# Designing a minibinder against a winged helix-turn-helix regulator

The starting design is a helical minibinder of 84 residues that rests its third and fourth helices against a bacterial winged helix-turn-helix transcriptional regulator.

Target sequence: MRQVLTIAKAIGDESRARALLALRSGELCLCQIIDLLELSPSTVSKHMDVLQQAGLVERRKEGRWHYFRLANHQAAPVVRRAIKWVLESLQDEPVVIGDAKKLCCVRRKDPRELSVCYKG

Starting design: MGNKEIERLVREAYRARGLEVSERDLRKFIKMTRDYFKAMPEVSDETIMQNVVDLILQGKTVEEVDDVMPNYAHYVARKRKAAQ

Predicted structure:
Amino acid sequence: MRQVLTIAKAIGDESRARALLALRSGELCLCQIIDLLELSPSTVSKHMDVLQQAGLVERRKEGRWHYFRLANHQAAPVVRRAIKWVLESLQDEPVVIGDAKKLCCVRRKDPRELSVCYKG
Amino acid sequence: MGNKEIERLVREAYRARGLEVSERDLRKFIKMTRDYFKAMPEVSDETIMQNVVDLILQGKTVEEVDDVMPNYAHYVARKRKAAQ
């Protein structure tokens, strides 16, 4: 029960849902998520923490830079089903379509281009 | 914003969590925050400081704050270049 409720609460926010949809095409760095959502850095950081705590996204560090991706096939079945449900249910929302157009990585096949973020 | 005000706000944020910031971490916060002010002249000191305080209230360590805020500074710099 607890895991399902944690997932439901994590998905129940427009900004977090947009972040999940944006990740369907590959990793994004924190800077790209801030740019997409146009929210304060503290707000975006909180959103990504909530998604990570629910098991919906994974984080990796490269130096000081944080990259996020959707949980993969090794995630618990309830997590994988939740991701599938959110993506399928929201893929045609106007804001989601607009977000996809903003992401410079939409047709790219090379994930290295997605991981190029500012290095200090 | 001066170092005493930064110190006051950081201490208040820690105390709101029932904690006291170490003197070592406080010195790091002051240095980091002044660097953020310089990197983001487009953003008011107050807005930058509110984000630092919010991250502290979320339970972020000084190192985790310094993971988040430079990403914002790079975003601000990129928007500045795009507007040229």

Binder helix 3 gathers around target S42. Helix 4 covers a nonpolar patch that includes target L30, I34 and P41, with salt bridges on either side. None of these binders has been made or assayed, so every structure and binding effect is a prediction.

## N to Y at position 51, N to V at 71, Y to K at 75

How do these replacements in helices 3 and 4 fare? Predicted binding is greatly reduced from the start, which is the current lead. Originally, binder N51 hydrogen-bonds to target S42, N71 touches target L30, C31 and W65, and Y75 covers target I34 and D35. The mutant cannot be placed reliably, leaving its contacts unknown.

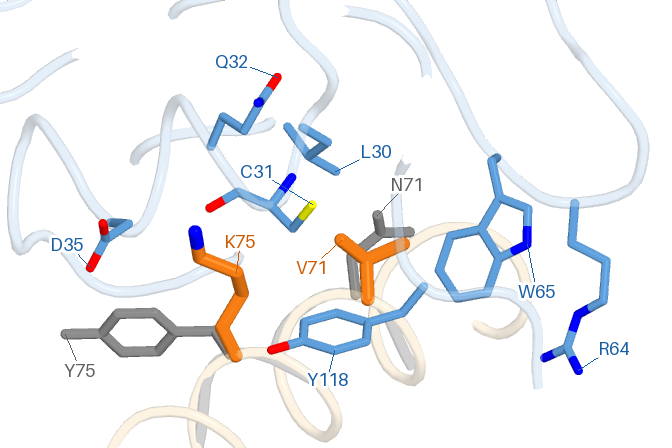
N to V at position 71 and Y to K at 75, with old side chains gray, new ones orange and target residues, including C31 and D35, blue. In every panel, a dashed line is a polar contact in that particular model; the text counts only contacts that most of the models share.

## K to E at position 31, A to L at 39, H to N at 74

What follows from altering helices 2 and 4 together? The mutant scores below the current lead. Binder K31 and A39 have no lasting target contact and H74 only grazes target Y118, so the contacts offer little explanation.

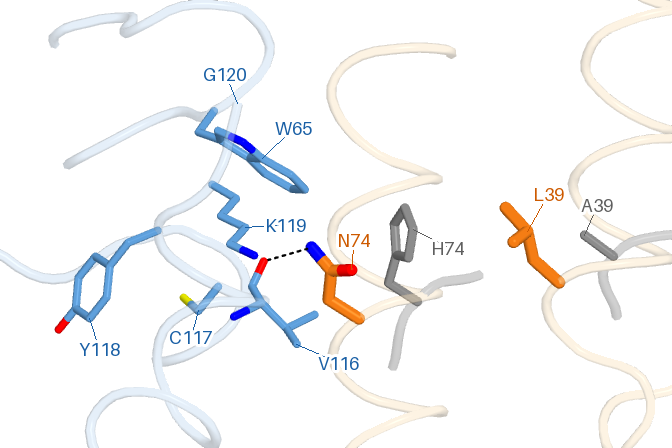
H to N at position 74 and A to L at 39, with target W65 and Y118.

## D to E at position 54, L to K at 55, Y to R at 75

Do long, charged side chains suit helices 3 and 4? Predicted binding is sharply reduced, with no dependable pose. Binder D54 and L55 normally flank target S42, so crowding there, or losing the binder's Y75 ring, may contribute.

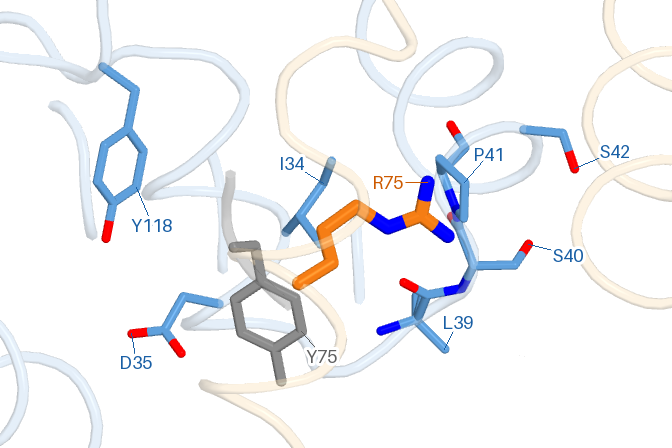
Y to R at position 75, with target I34 and D35.

## Q to M at position 58, V to A at 68, Y to L at 72

How does this nonpolar trio compare? It scores below the current lead, and its placement is uncertain. Methionine cannot reproduce binder Q58's hydrogen bond to the target S42 backbone. Alanine may also leave a gap where binder V68 meets target L30, P41 and S45.

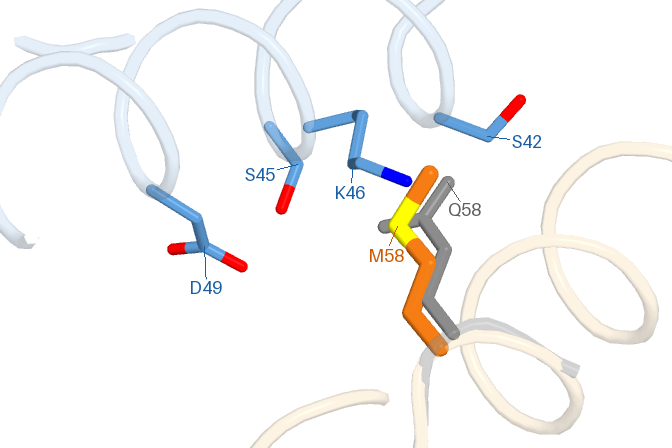
Q to M at position 58, with target S42 and K46.

## Q to K at position 58, K to Y at 60, R to A at 78

What does rearranging positive charge do? Predicted binding is greatly reduced. The replacements remove salt bridges from binder K60, in a loop, to target D49 and from binder R78 to target D35, though neither loss is isolated.

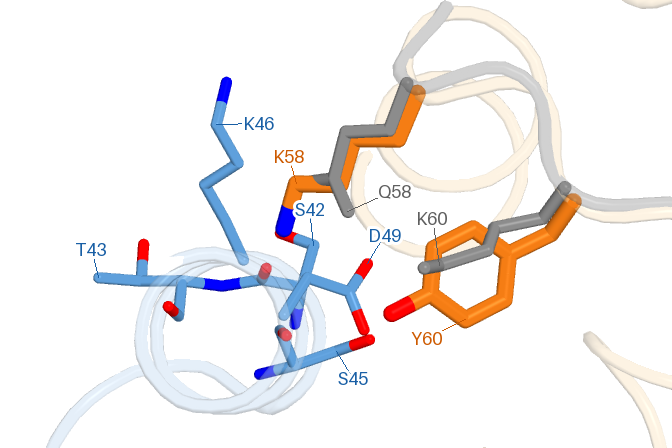
Q to K at position 58 and K to Y at 60, with target K46 and D49.

## D to Y at position 54, Y to F at 72, R to M at 78

Where does a less polar surface rank? The mutant scores far below the current lead and has no clear pose. Losing binder D54's hydrogen bond to target S42, or binder R78's pairing with target D35, could be responsible.

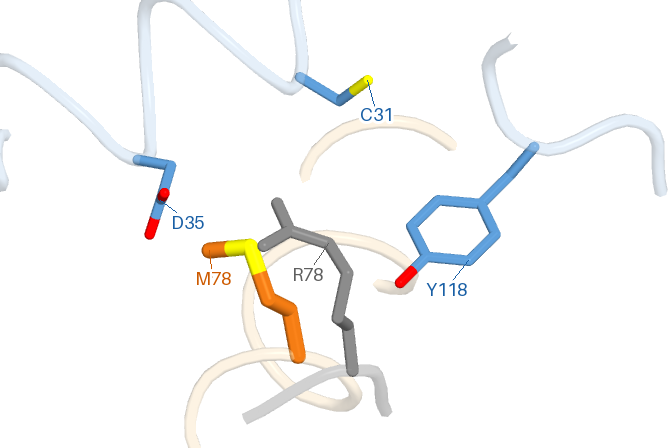
R to M at position 78, with target C31 and D35.

## Q to R at position 58, N to I at 71, H to F at 74

What if helix 3 gains charge while helix 4 becomes more hydrophobic? Predicted binding is reduced. New contacts are unresolved, but arginine would put positive charge near target K46, where binder Q58 rests.

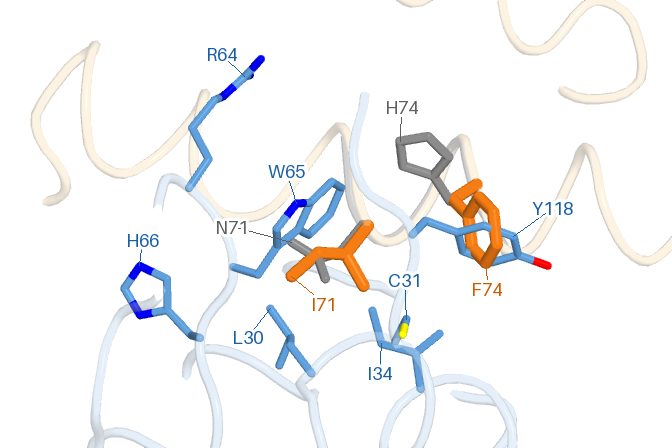
N to I at position 71 and H to F at 74, with target W65 and Y118.

## L to S at position 55, M to V at 69, Y to R at 75

How do two smaller side chains and an arginine perform? They score far below the current lead. No trustworthy pose emerges, perhaps because packing is lost between binder L55 and target S42, and between binder Y75 and target I34.

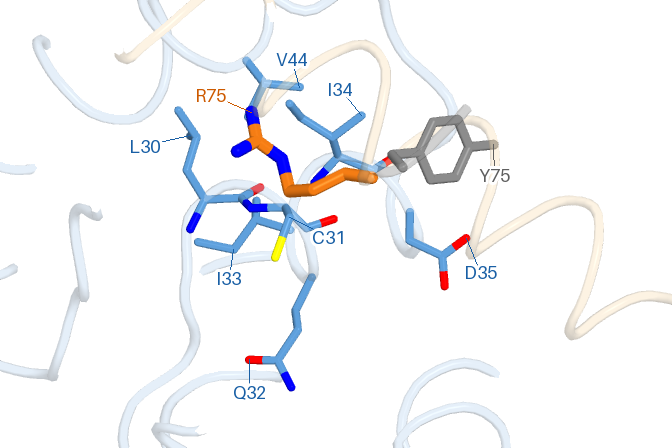
Y to R at position 75, with target C31, I34 and D35.

## Q to R at position 58

What does this helix 3 arginine do alone? Predicted binding is greatly reduced. Neutral glutamine bonds to the target S42 backbone while lying against target K46, whereas arginine may fit poorly and repel that lysine.

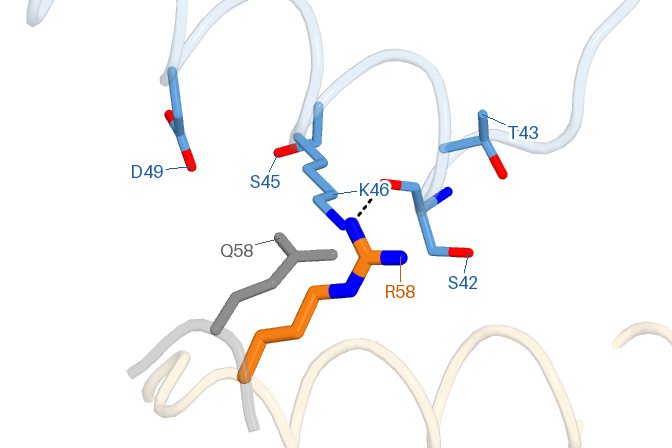
Q to R at position 58, with target S42 and K46.

## Y to Q at position 72

Can an amide stand in for this helix 4 ring? The mutant scores below the current lead. Binder Y72 leans on target P41, and glutamine probably lacks the flat surface that lets aromatic rings stack on proline.

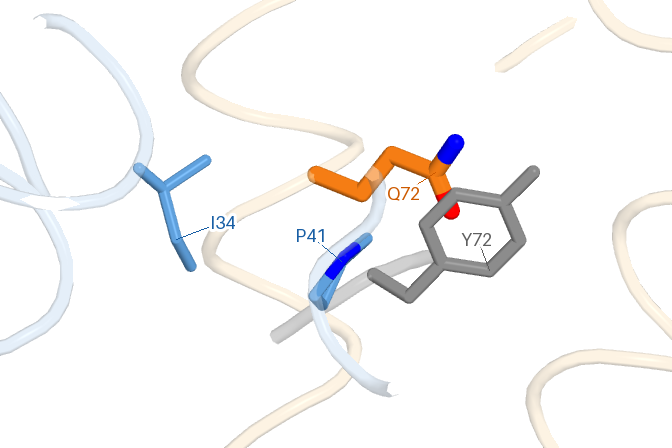
Y to Q at position 72, with target I34 and P41.

## D to F at position 67

What comes of trading an acid for a ring early in helix 4? Predicted binding is reduced. Binder D67 forms a salt bridge with target K61 and a hydrogen bond with target H66. Phenylalanine can make neither, which likely explains the decline.

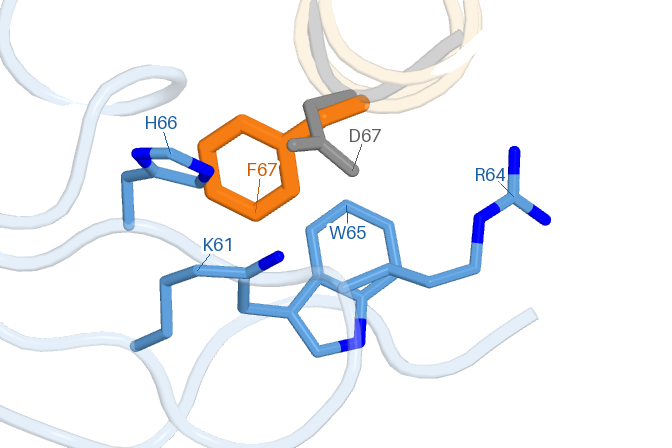
D to F at position 67, with target K61 and H66.

## K to A at position 79

Does trimming a lysine late in helix 4 matter? The mutant scores far below the current lead. Binder K79 only brushes target D35, too little contact to explain this, although charge attraction may contribute.

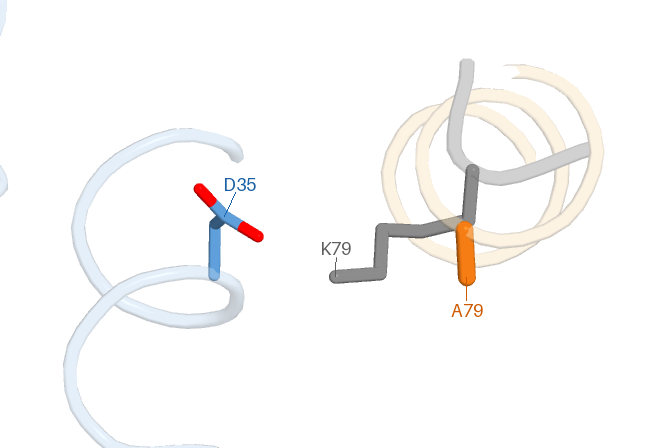
K to A at position 79, with target D35.

## D to A at position 54, K to Q at 60, H to F at 74

How does the binder respond to fewer charges? Predicted binding is strongly reduced, and the pose is uncertain. Plausible causes include losing binder D54's hydrogen bond to target S42 and binder K60's salt bridge to target D49.

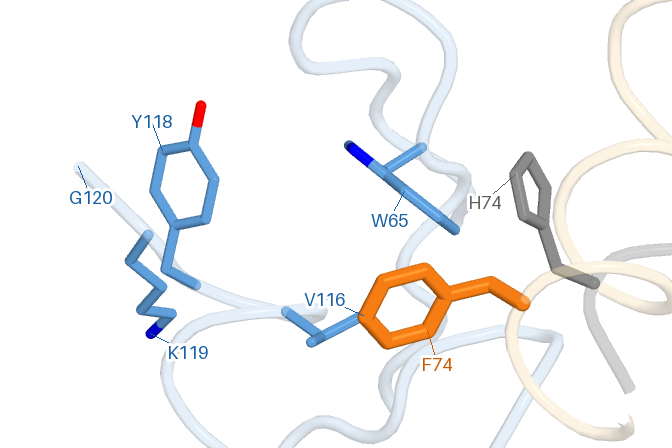
H to F at position 74, with target W65 and Y118.

## D to N at position 54

What happens when this helix 3 acid becomes an amide? Predicted binding is essentially unchanged, and the replacement is not kept. Binder N54 retains the hydrogen bond to target S42 without the packing, while binder P70 gains contact with target Y118. The negative charge appears dispensable.

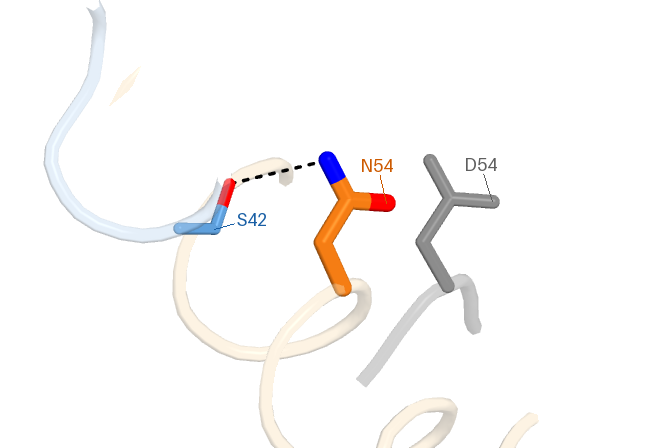
D to N at position 54, with target S42.

## Q to M at position 58

How does methionine fare by itself? It scores far below the current lead. It resembles glutamine in size but cannot donate a hydrogen bond to the target S42 backbone, suggesting that the amide matters. The contacts do not explain why methionine and arginine each cost less in combination.

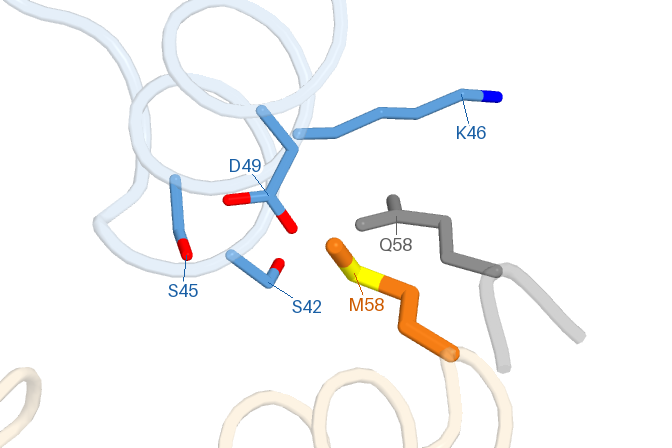
Q to M at position 58, with target S42, S45 and K46.

## M to R at position 69

Is a charge tolerated here in helix 4? Predicted binding is greatly reduced. Binder M69 hardly reaches target P41, so its contacts give no clear reason. Arginine might disturb the binder's own packing.

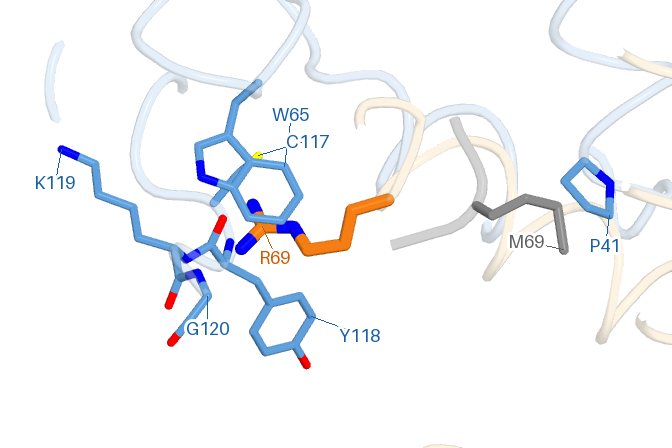
M to R at position 69, with target P41 and Y118.

## Y to W at position 72

What does a larger ring do? Predicted binding is improved, and this mutant becomes the current lead. Binder W72 covers target S40 as well as P41, suggesting that a broad aromatic face suits this spot.

The pose also shifts. Binder N51 and Q58 gain hydrogen bonds to target S40 and S45, respectively, and binder L55 takes over from N51 against target P41. Binder D54 loses its hydrogen bond to target S42, and binder K60 its salt bridge to target D49.

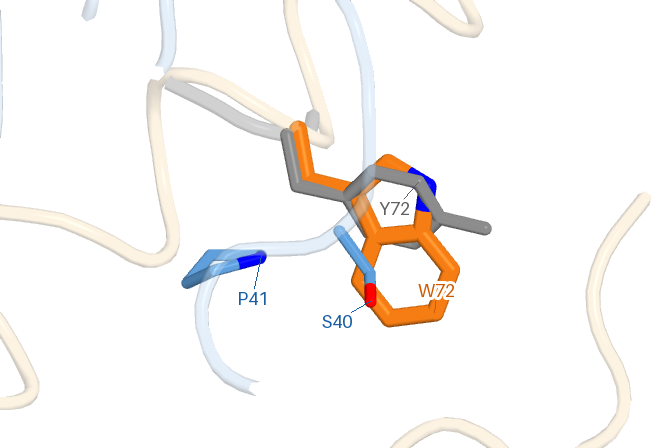
Y to W at position 72, with target S40 and P41.

## A to L at position 39

With W72 carried forward, what does a helix 2 leucine do? The mutant scores below the current lead. Binder A39 has no persistent target contact, so the interface does not explain the result.

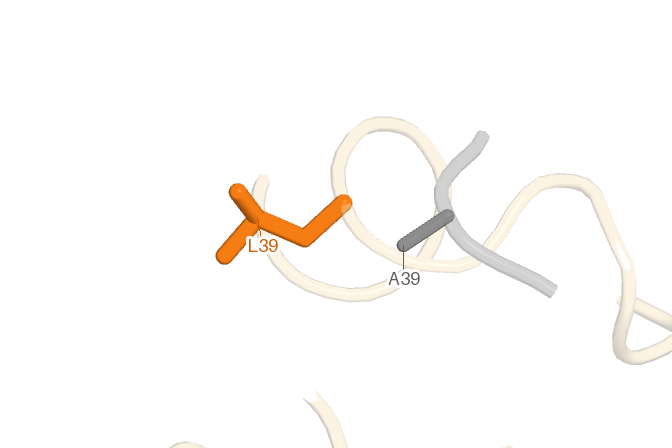
A to L at position 39, with no target residue near enough to draw.

## P to F at position 70, N to H at 71, H to Q at 74

How does remodelling the middle of helix 4 turn out? Predicted binding is greatly improved, and all three replacements are kept. Beforehand, binder P70 and H74 touch target Y118, and binder N71 touches target I34. In the shifted pose, binder F70 lies against target R64 and W65, and binder Q74 also meets that tryptophan. Binder H71 nestles among target L30, C31, W65 and H66, hydrogen-bonding to the H66 backbone.

Binder Y36 gains a hydrogen bond to target R64. The D54 and K60 bonds lost with W72 return, while the contacts then gained by binder N51, L55 and Q58 disappear. The new rings plausibly suit the flat faces of target R64 and W65, and removing proline may steady the helix, but no single replacement can be credited.

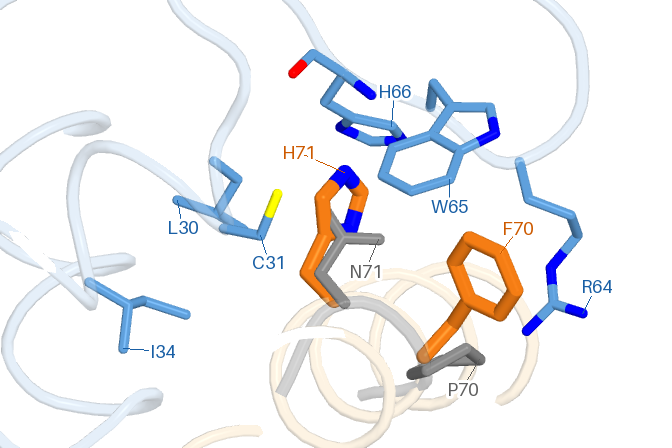
P to F at position 70 and N to H at 71, with target L30, R64, W65 and H66.

## The best design and what this target wants

The best design combines F70, H71, W72 and Q74, and its predicted binding is greatly improved over the start.

Final sequence: MGNKEIERLVREAYRARGLEVSERDLRKFIKMTRDYFKAMPEVSDETIMQNVVDLILQGKTVEEVDDVMFHWAQYVARKRKAAQ

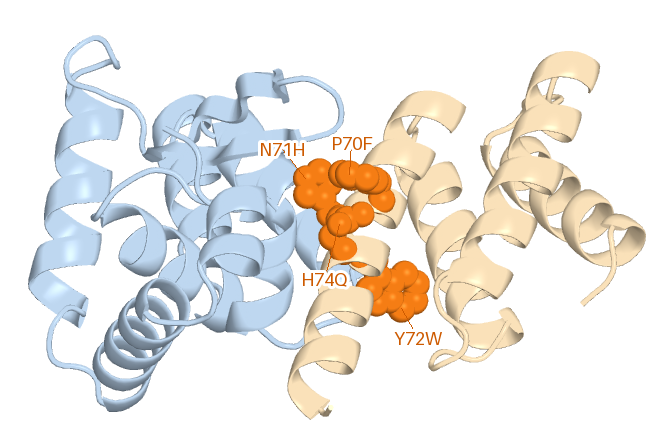
The final complex, with the target pale blue, the binder pale orange and the replaced side chains as orange spheres.

On binder helix 3, the predictions favor hydrogen-bonding side chains at 51, 54 and 58 around target S42. Position 54 accepts aspartate or asparagine, while 58 prefers glutamine.

On helix 4, they favor aspartate at 67 for target K61 and H66, tryptophan at 72 over target P41, and F70, H71 and Q74 as a set around target W65. The best model also retains packing by binder L55, V68 and Y75, and pairs binder K60, D66 and K79 with target D49, R64 and D35, respectively. Of these six binder residues, only K79 is varied alone.

The predictions argue against arginine or methionine at binder position 58, phenylalanine at 67 and glutamine at 72. They also disfavor leucine at 39, arginine at 69 and alanine at 79, so a position with little target contact is not necessarily free to change.